# Fitting a Minibinder to Adenylate Kinase

How do you cover a greasy patch with charges scattered through and around it? On this adenylate kinase from a Nitrososphaeria archaeon, leucines, isoleucines and valines sit beside glutamates, aspartates and arginines. A binder has to bury the hydrocarbon without stranding the charges.

Target sequence: MTVVRAVLIFGTPGVGKSEVGRIVAERLGLRLIELAELAGGEEADMRAVSARAGALLRRGGGVVVSHVPFKPRGLIPRRVVVLRRNPIELVEVLRSRGYDREKVRQNVEAELIDLVYVRTLEIYGPRRTVQIRVSGRTVEEVADLVLRALRGEIRSEEVDWIAELEADGLLERLLALL

Starting minibinder, 78 residues: MRRLIERLRASRNEEVAELLEKLYEAVESHPGNAGEIYDIFGRVFRALFRERSDDIELRREAIIVIRDAFRELARRLQ

Computed backbone of the complex, before any changes:
């Protein structure tokens, strides 16, 4: 039986990466690693961050959560997971964290254009990349889906926030909040 | 995209029009640089916020164009 030792969960701030990642880490017996803590709070040298994450993952495994997609040095996970959240919900989450209007706007716009997903596809390709919606699900349900994605049991979900918001007549309303 | 660029030039949004032309060229020429596209996106939105933050229809049109560029990049990566 192959043991999953390195898990990467990407997503825009506010999608629930830390909450989902904690549950996944508990179920796999791995530590949770917040990439922001590895970066030390300054503009990250991504080469150094990649090397540090790689060393940690090679030694004891882990679940890395990050809003910046990256490749840890010295290993390539079979699957990487991108969490996606309805941008209207994302506004509420980011405001509750105390983000100012500009920071809320930047992150919601990044989610609207699929930024984290497309960057993850660029790094890992379509076979390794699985995106999962968090909206309408509990944290436990999302964690279950992440574990299934890691085992190759599910495919990437389809997400087109702009099409969904346009269909409901909500895109301009969302942009007005930003 | 070309229609949005023409409208932006007609309404004197030349900085945004130039940035969208660069986005179009990046998508057409080399499919694999989401980082460059992200940089252009950030510059577009800062320009729109600086000059036209209350023009919701223009912001809607710009985000759709940018999303379409990202979806084209994703399609080419598949």
């Amino acid at each position: 039986m192959t043991v999953v030792r390195a898990v990467l969960i990407f997503g825009t701030p506010g999608v629930g990466k830390s909450e989902v990642g904690r549950i996944v880490a508990e179920r796999l017996g791995l530590r949770l690693i917040e990439l922001a803590e590895l970066a030390g709070g300054e503009e990250a040298d991504m080469r150094a961050v990649s090397a540090r994450a790689g060393a940690l993952l090679r030694r004891g495994g882990g679940v890395v959560v990050s809003h910046v997609p990256f490749k840890p040095r010295g290993l390539i996970p079979r699957r990487v997971v991108v969490l996606r959240r309805n941008p209207i919900e994302l506004v509420e989450v980011l405001r509750s964290r105390g983000y100012d209007r500009e920071k809320v706007r930047q992150n919601v716009e990044a989610e609207l254009i699929d930024l984290v997903y497309v960057r993850t596809l660029e790094i890992y390709g379509p076979r390794r990349t699985v995106q999962i919606r968090v909206s309408g699900r509990t944290v436990e349900e999302v964690a279950d889906l992440v574990l299934r994605a890691l085992r190759g049991e599910i495919r990437s979900e389809e997400v087109d926030w702009i099409a969904e918001l346009e269909a409901d007549g909500l895109l301009e309303r969302l942009l007005a909040l930003l | 995209m070309r229609r949005l660029i023409e409208r932006l030039r007609a309404s004197r949004n030349e900085e945004v029009a130039e940035l969208l032309e660069k986005l179009y060229e990046a998508v057409e020429s080399h499919p694999g640089n989401a980082g460059e596209i992200y940089d252009i996106f950030g510059r577009v939105f800062r320009a729109l916020f600086r000059e036209r933050s209350d023009d919701i229809e223009l912001r809607r049109e710009a985000i759709i164009v940018i999303r379409d560029a990202f979806r084209e990049l994703a399609r080419r990566l598949q």

All structures and binding changes here come from computation, not from experiment. Every mutation is in the binder, whose third and fourth helices face the target, and each mutant is built on the current lead and compared with it.

## Helix 3 and the neighboring helix 4

The first mutant is Y38F, on helix 3, where the tyrosine rests against target L115. Predicted binding is enhanced, making this the current lead. The phenylalanine reaches target L115, V118, R119 and E122, and binder F41 also picks up target L115. The broader packing probably helps.

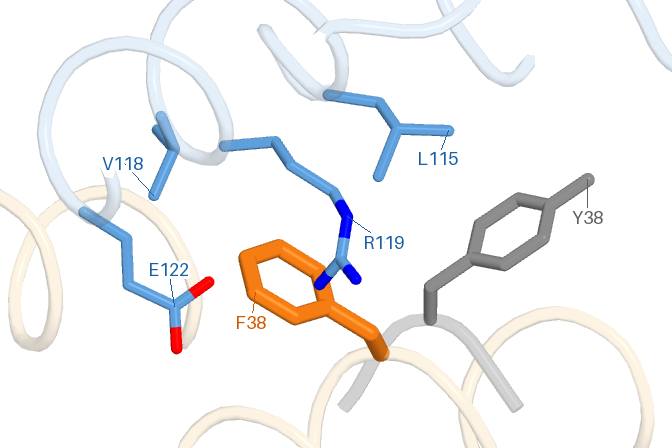
Y38F beside target L115, V118, R119 and E122, with the old side chain gray, the new one orange and target residues blue. In every panel, a dashed line is a polar contact in that particular model; some don't hold up in repeat predictions, and the text doesn't count them.

Next, F38Y is combined with R60A and L77V on helix 4. F38 has the contacts just described, R60 forms a salt bridge with target E166 and lies against L171 and E172, and L77 covers target L121 and E122. The computed verdict is a large impairment. Y38 hydrogen-bonds to target E122 but leaves L115 and V118, A60 retains only target L171, and V77 only target E122. This mutant alone cannot show which loss matters.

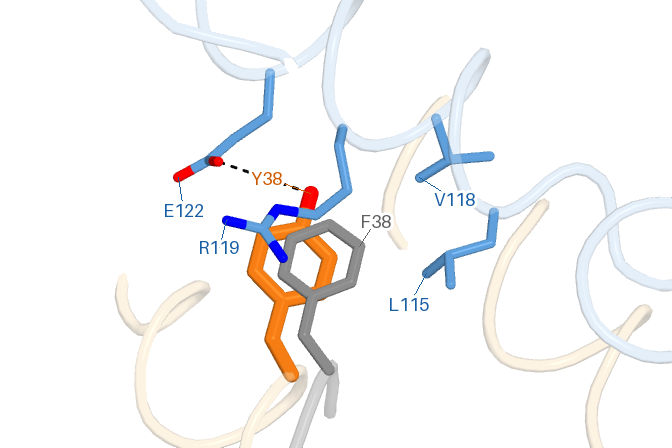
F38Y with target L115, V118, R119 and E122.

R59T replaces a helix 4 arginine that hydrogen-bonds to the backbone of target L175. According to the prediction, it binds far worse than the current lead. Threonine only grazes that leucine, and binder I63 and I64 lose hydrophobic contacts. The short, branched side chain probably lacks the necessary reach.

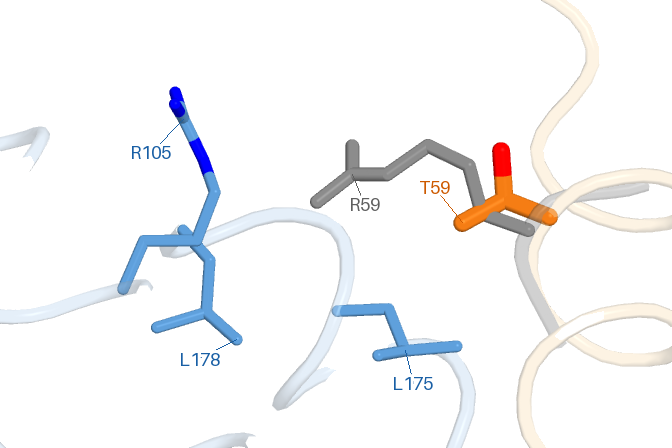
R59T with target R105, L175 and L178.

F41H changes a helix 3 ring lying on target I113 and L115. It is a predicted gain for binding and joins Y38F in the current lead. Histidine touches the same two residues, so the contacts leave the improvement unexplained.

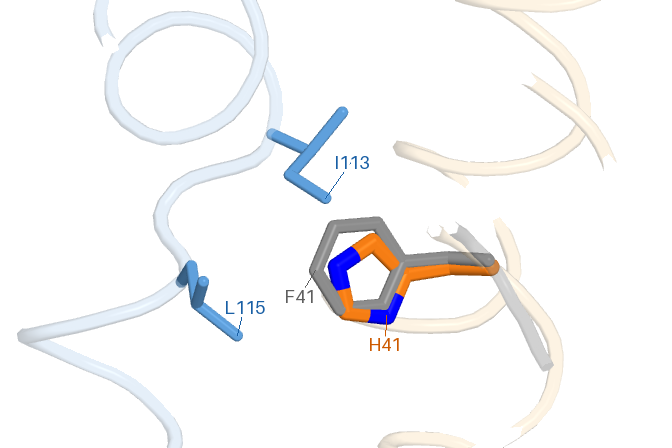
F41H with target I113 and L115.

## Along helix 4

L73V shortens a side chain that touches target V118. The modelled complex seems about as tightly bound, and the leucine stays. Valine keeps the contact, suggesting that a smaller hydrophobe is enough.

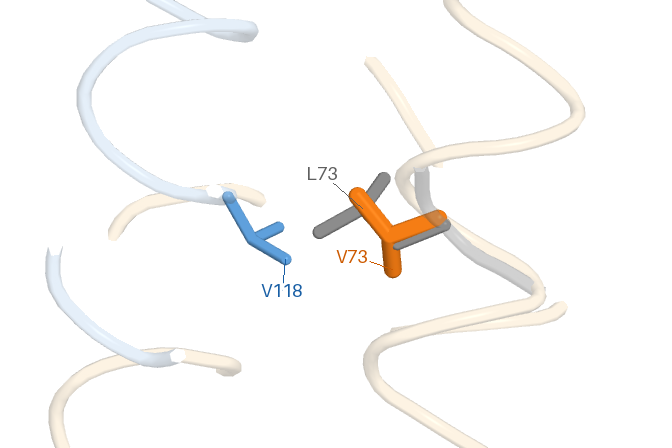
L73V with target V118.

I63L reshapes a residue nestled among target E109, L112, I113, I162 and L175. Its predicted binding parallels the current lead's, so it is not kept. Leucine gives up target E109 and I113 and gains L171, plausibly an even trade.

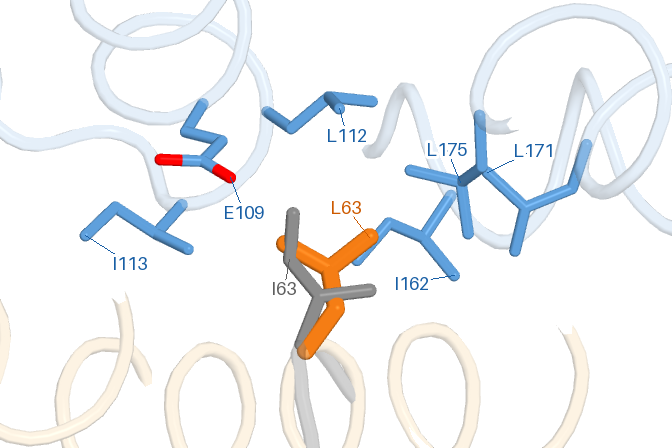
I63L with target E109, L112, I113, I162, L171 and L175.

L73E puts an acid in place of the leucine on target V118. Binding is expected to diminish. The glutamate still touches that valine but sits near target E122. Since valine is tolerated here, repulsion and a charge against hydrocarbon are the likely costs.

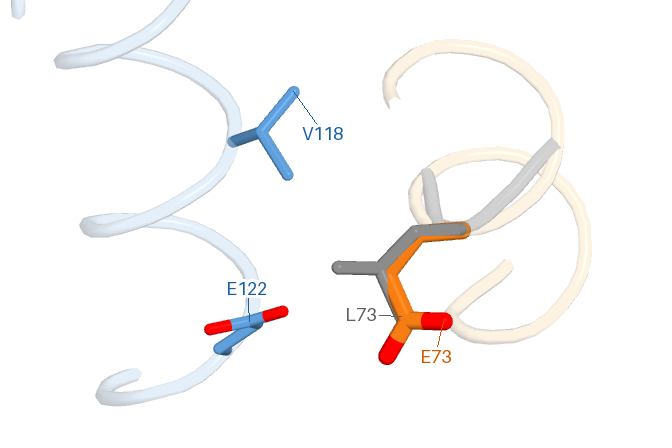
L73E with target V118 and E122.

R67H replaces an arginine that lies across target I113 and I162 and forms a salt bridge with D160. The prediction is a probable wash, and R67 remains. Histidine keeps both isoleucines and hydrogen-bonds to target D114 and D160, which may make up for the salt bridge.

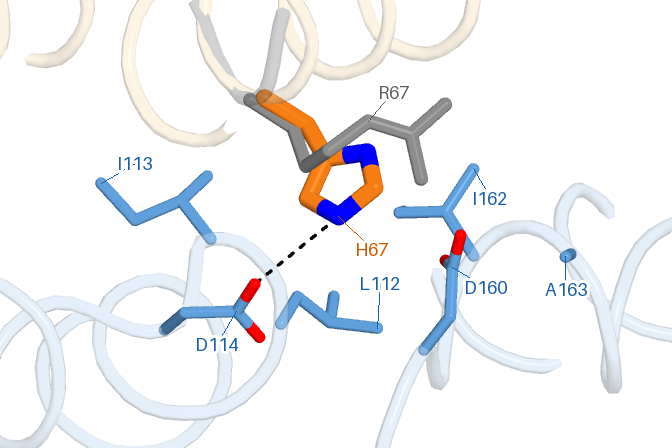
R67H with target L112, I113, D114, D160, I162 and A163.

## The edges of the interface

F49M swaps out a helix 3 ring resting on target R105. According to the prediction, it binds much like the current lead, which stands. Methionine meets the same arginine, so a ring seems optional here.

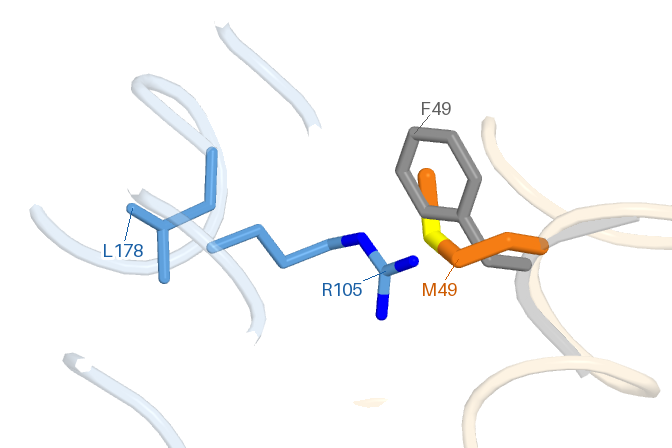
F49M with target R105 and L178.

I56S, A74Y and Q78R alter both ends of helix 4. I56 sits against target E172, L175 and A176, while A74 brushes target V118 and L121, and the terminal Q78 skims target Y117, L121 and P126. The trio is a large predicted loss for binding. Y74 gains packing with target Y117 and L121, but R78 hardly meets target P126 and S56 holds no lasting contact. Lost packing at 56 is a plausible cause, though no mutant isolates it.

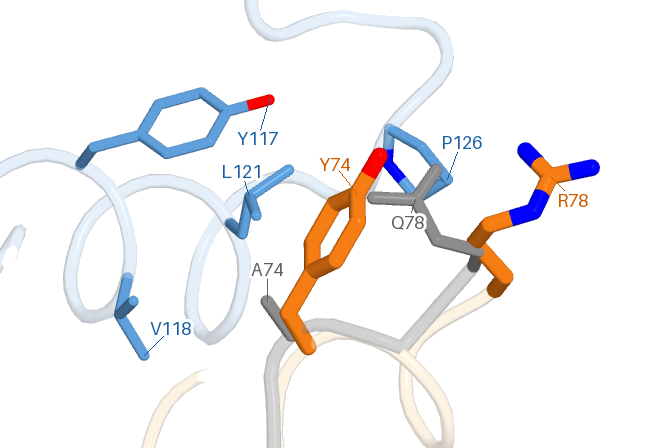
A74Y and Q78R with target Y117, V118, L121 and P126.

## Position 38 and target L115 to E122

F38Y now appears alone, changing the ring that spans target L115, V118, R119 and E122. The modelled complex seems about as tightly bound, and F38 stays. Tyrosine loses target V118 but hydrogen-bonds to E122, perhaps in compensation.

This points to R60A, L77V or both in the earlier triple mutant, although that one lacked H41. It also cautions against blaming the hydroxyl itself: the initial advantage of Y38F may depend on its surroundings.

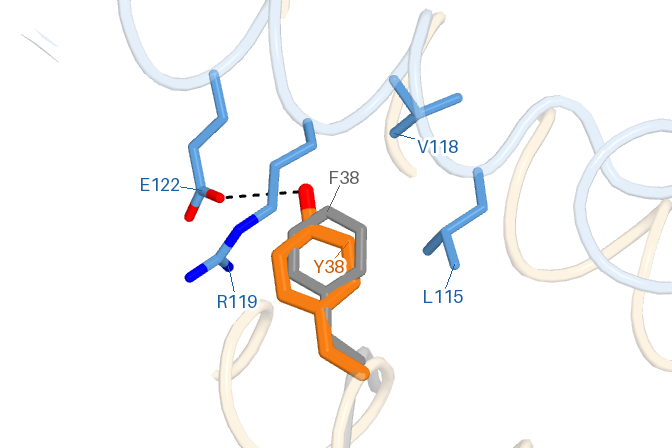
F38Y on its own, with target L115, V118, R119 and E122.

F38M replaces the same ring, with its four partners, by a flexible chain. Its predicted binding underperforms the current lead's. Methionine keeps target L115 and R119 but misses V118 and E122, suggesting that an aromatic ring spans this surface better.

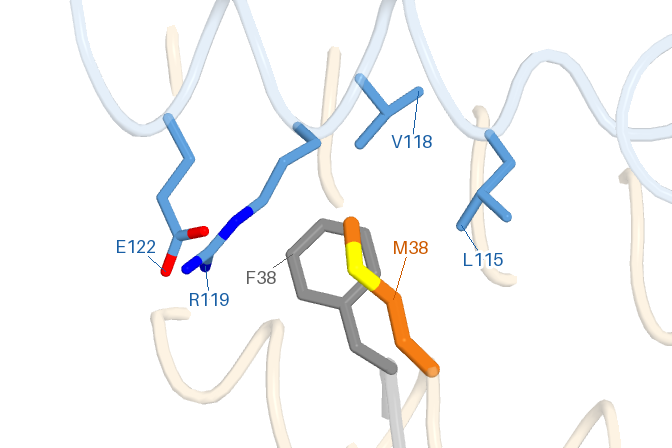
F38M with target L115, V118, R119 and E122.

## Across both helices

A34P, I56V and R59H arrive together. A34, on helix 3, touches target E122. I56 covers target E172, L175 and A176, and R59 lies against target L175 and hydrogen-bonds to its backbone. Predicted binding is enhanced, and all three enter the current lead.

P34 only grazes target E122, but H30, in a binder loop, now packs against that glutamate and hydrogen-bonds to it. V56 retains target E172 and A176. H59 contacts target R105, E109 and L175 and hydrogen-bonds to E109, offering reach that threonine lacked. These new bonds may help, but no single mutation can take the credit.

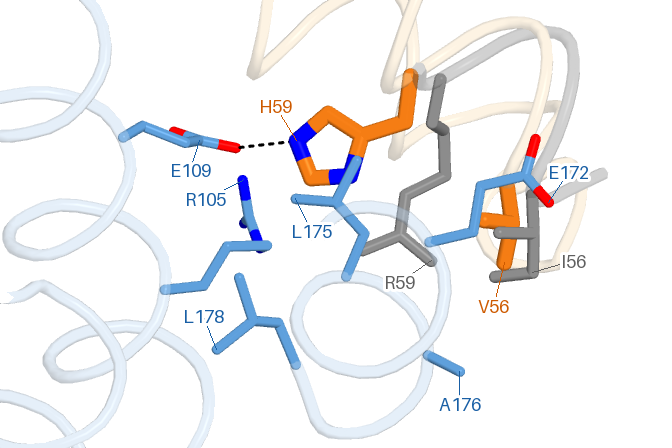
R59H and I56V with target R105, E109, E172, L175, A176 and L178.

R67H returns on this new background, where the arginine still contacts target I113 and I162 and pairs with D160. It is again a probable wash in the model and is not adopted. Histidine keeps the isoleucines and hydrogen-bonds to target D114, so either polar arrangement appears to serve.

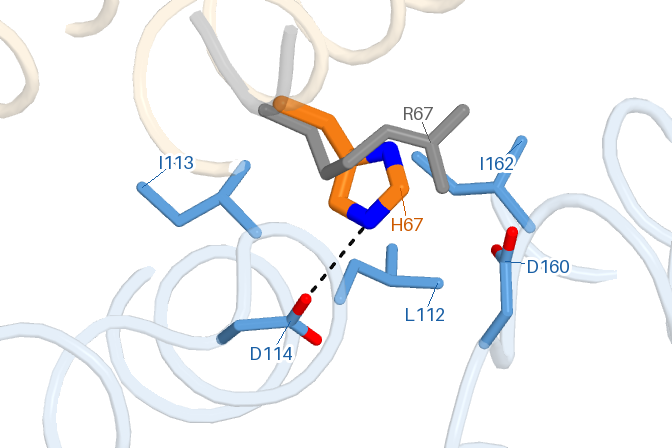
R67H with target L112, I113, D114, D160 and I162.

G42N adds a side chain to a helix 3 position with no stable target contact. According to the prediction, it binds worse than the current lead. Asparagine finds no steady partner either, and binder H30 loses its hold on target E122. The effect may be indirect, through a shift in how the binder sits.

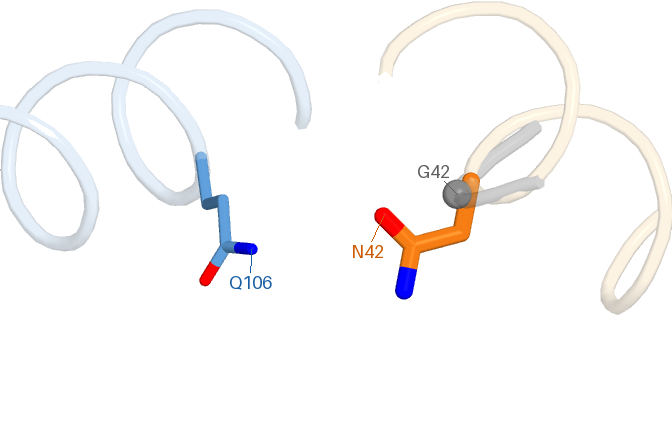
G42N with target Q106.

## What this target wants

The best design overall carries A34P, Y38F, F41H, I56V and R59H. It is predicted to bind far better than the starting design, with a confidently modelled interface.

Final sequence: MRRLIERLRASRNEEVAELLEKLYEAVESHPGNPGEIFDIHGRVFRALFRERSDDVELHREAIIVIRDAFRELARRLQ

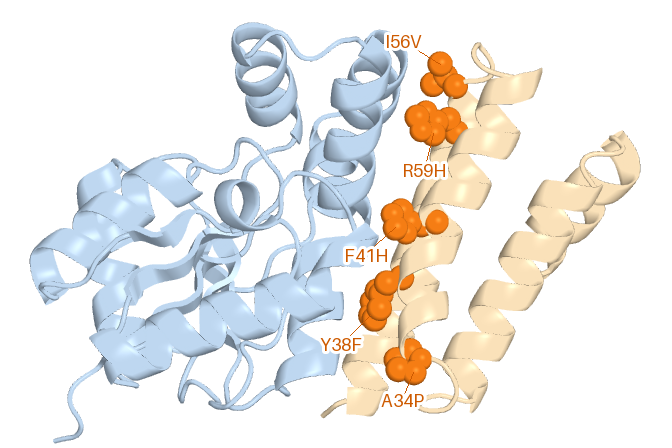
The final complex, with the target pale blue, the binder pale orange and side chains that differ from the start as orange spheres.

The predictions favor a hydrophobic center with polar partners around it. Binder I63, I66 and F70 together cover target L112, I113, L115, V118, I162 and L175, although only 63 was varied. On helix 3, the favored residues are an aromatic ring at 38, histidine at 41 and glycine over asparagine at 42.

On helix 4, position 59 appears to need reach and hydrogen bonding, from arginine or from histidine in the company of P34 and V56. Position 67 accepts arginine or histidine beside the target's aspartates, and 73 accepts leucine or valine. Position 49, back on helix 3, takes phenylalanine or methionine.

The predictions disfavor methionine at 38, threonine at 59 and an acid at 73 near target E122. On evidence from combined mutations only, they also favor keeping R60 for target E166, L77 for target L121 and a hydrophobic side chain at 56.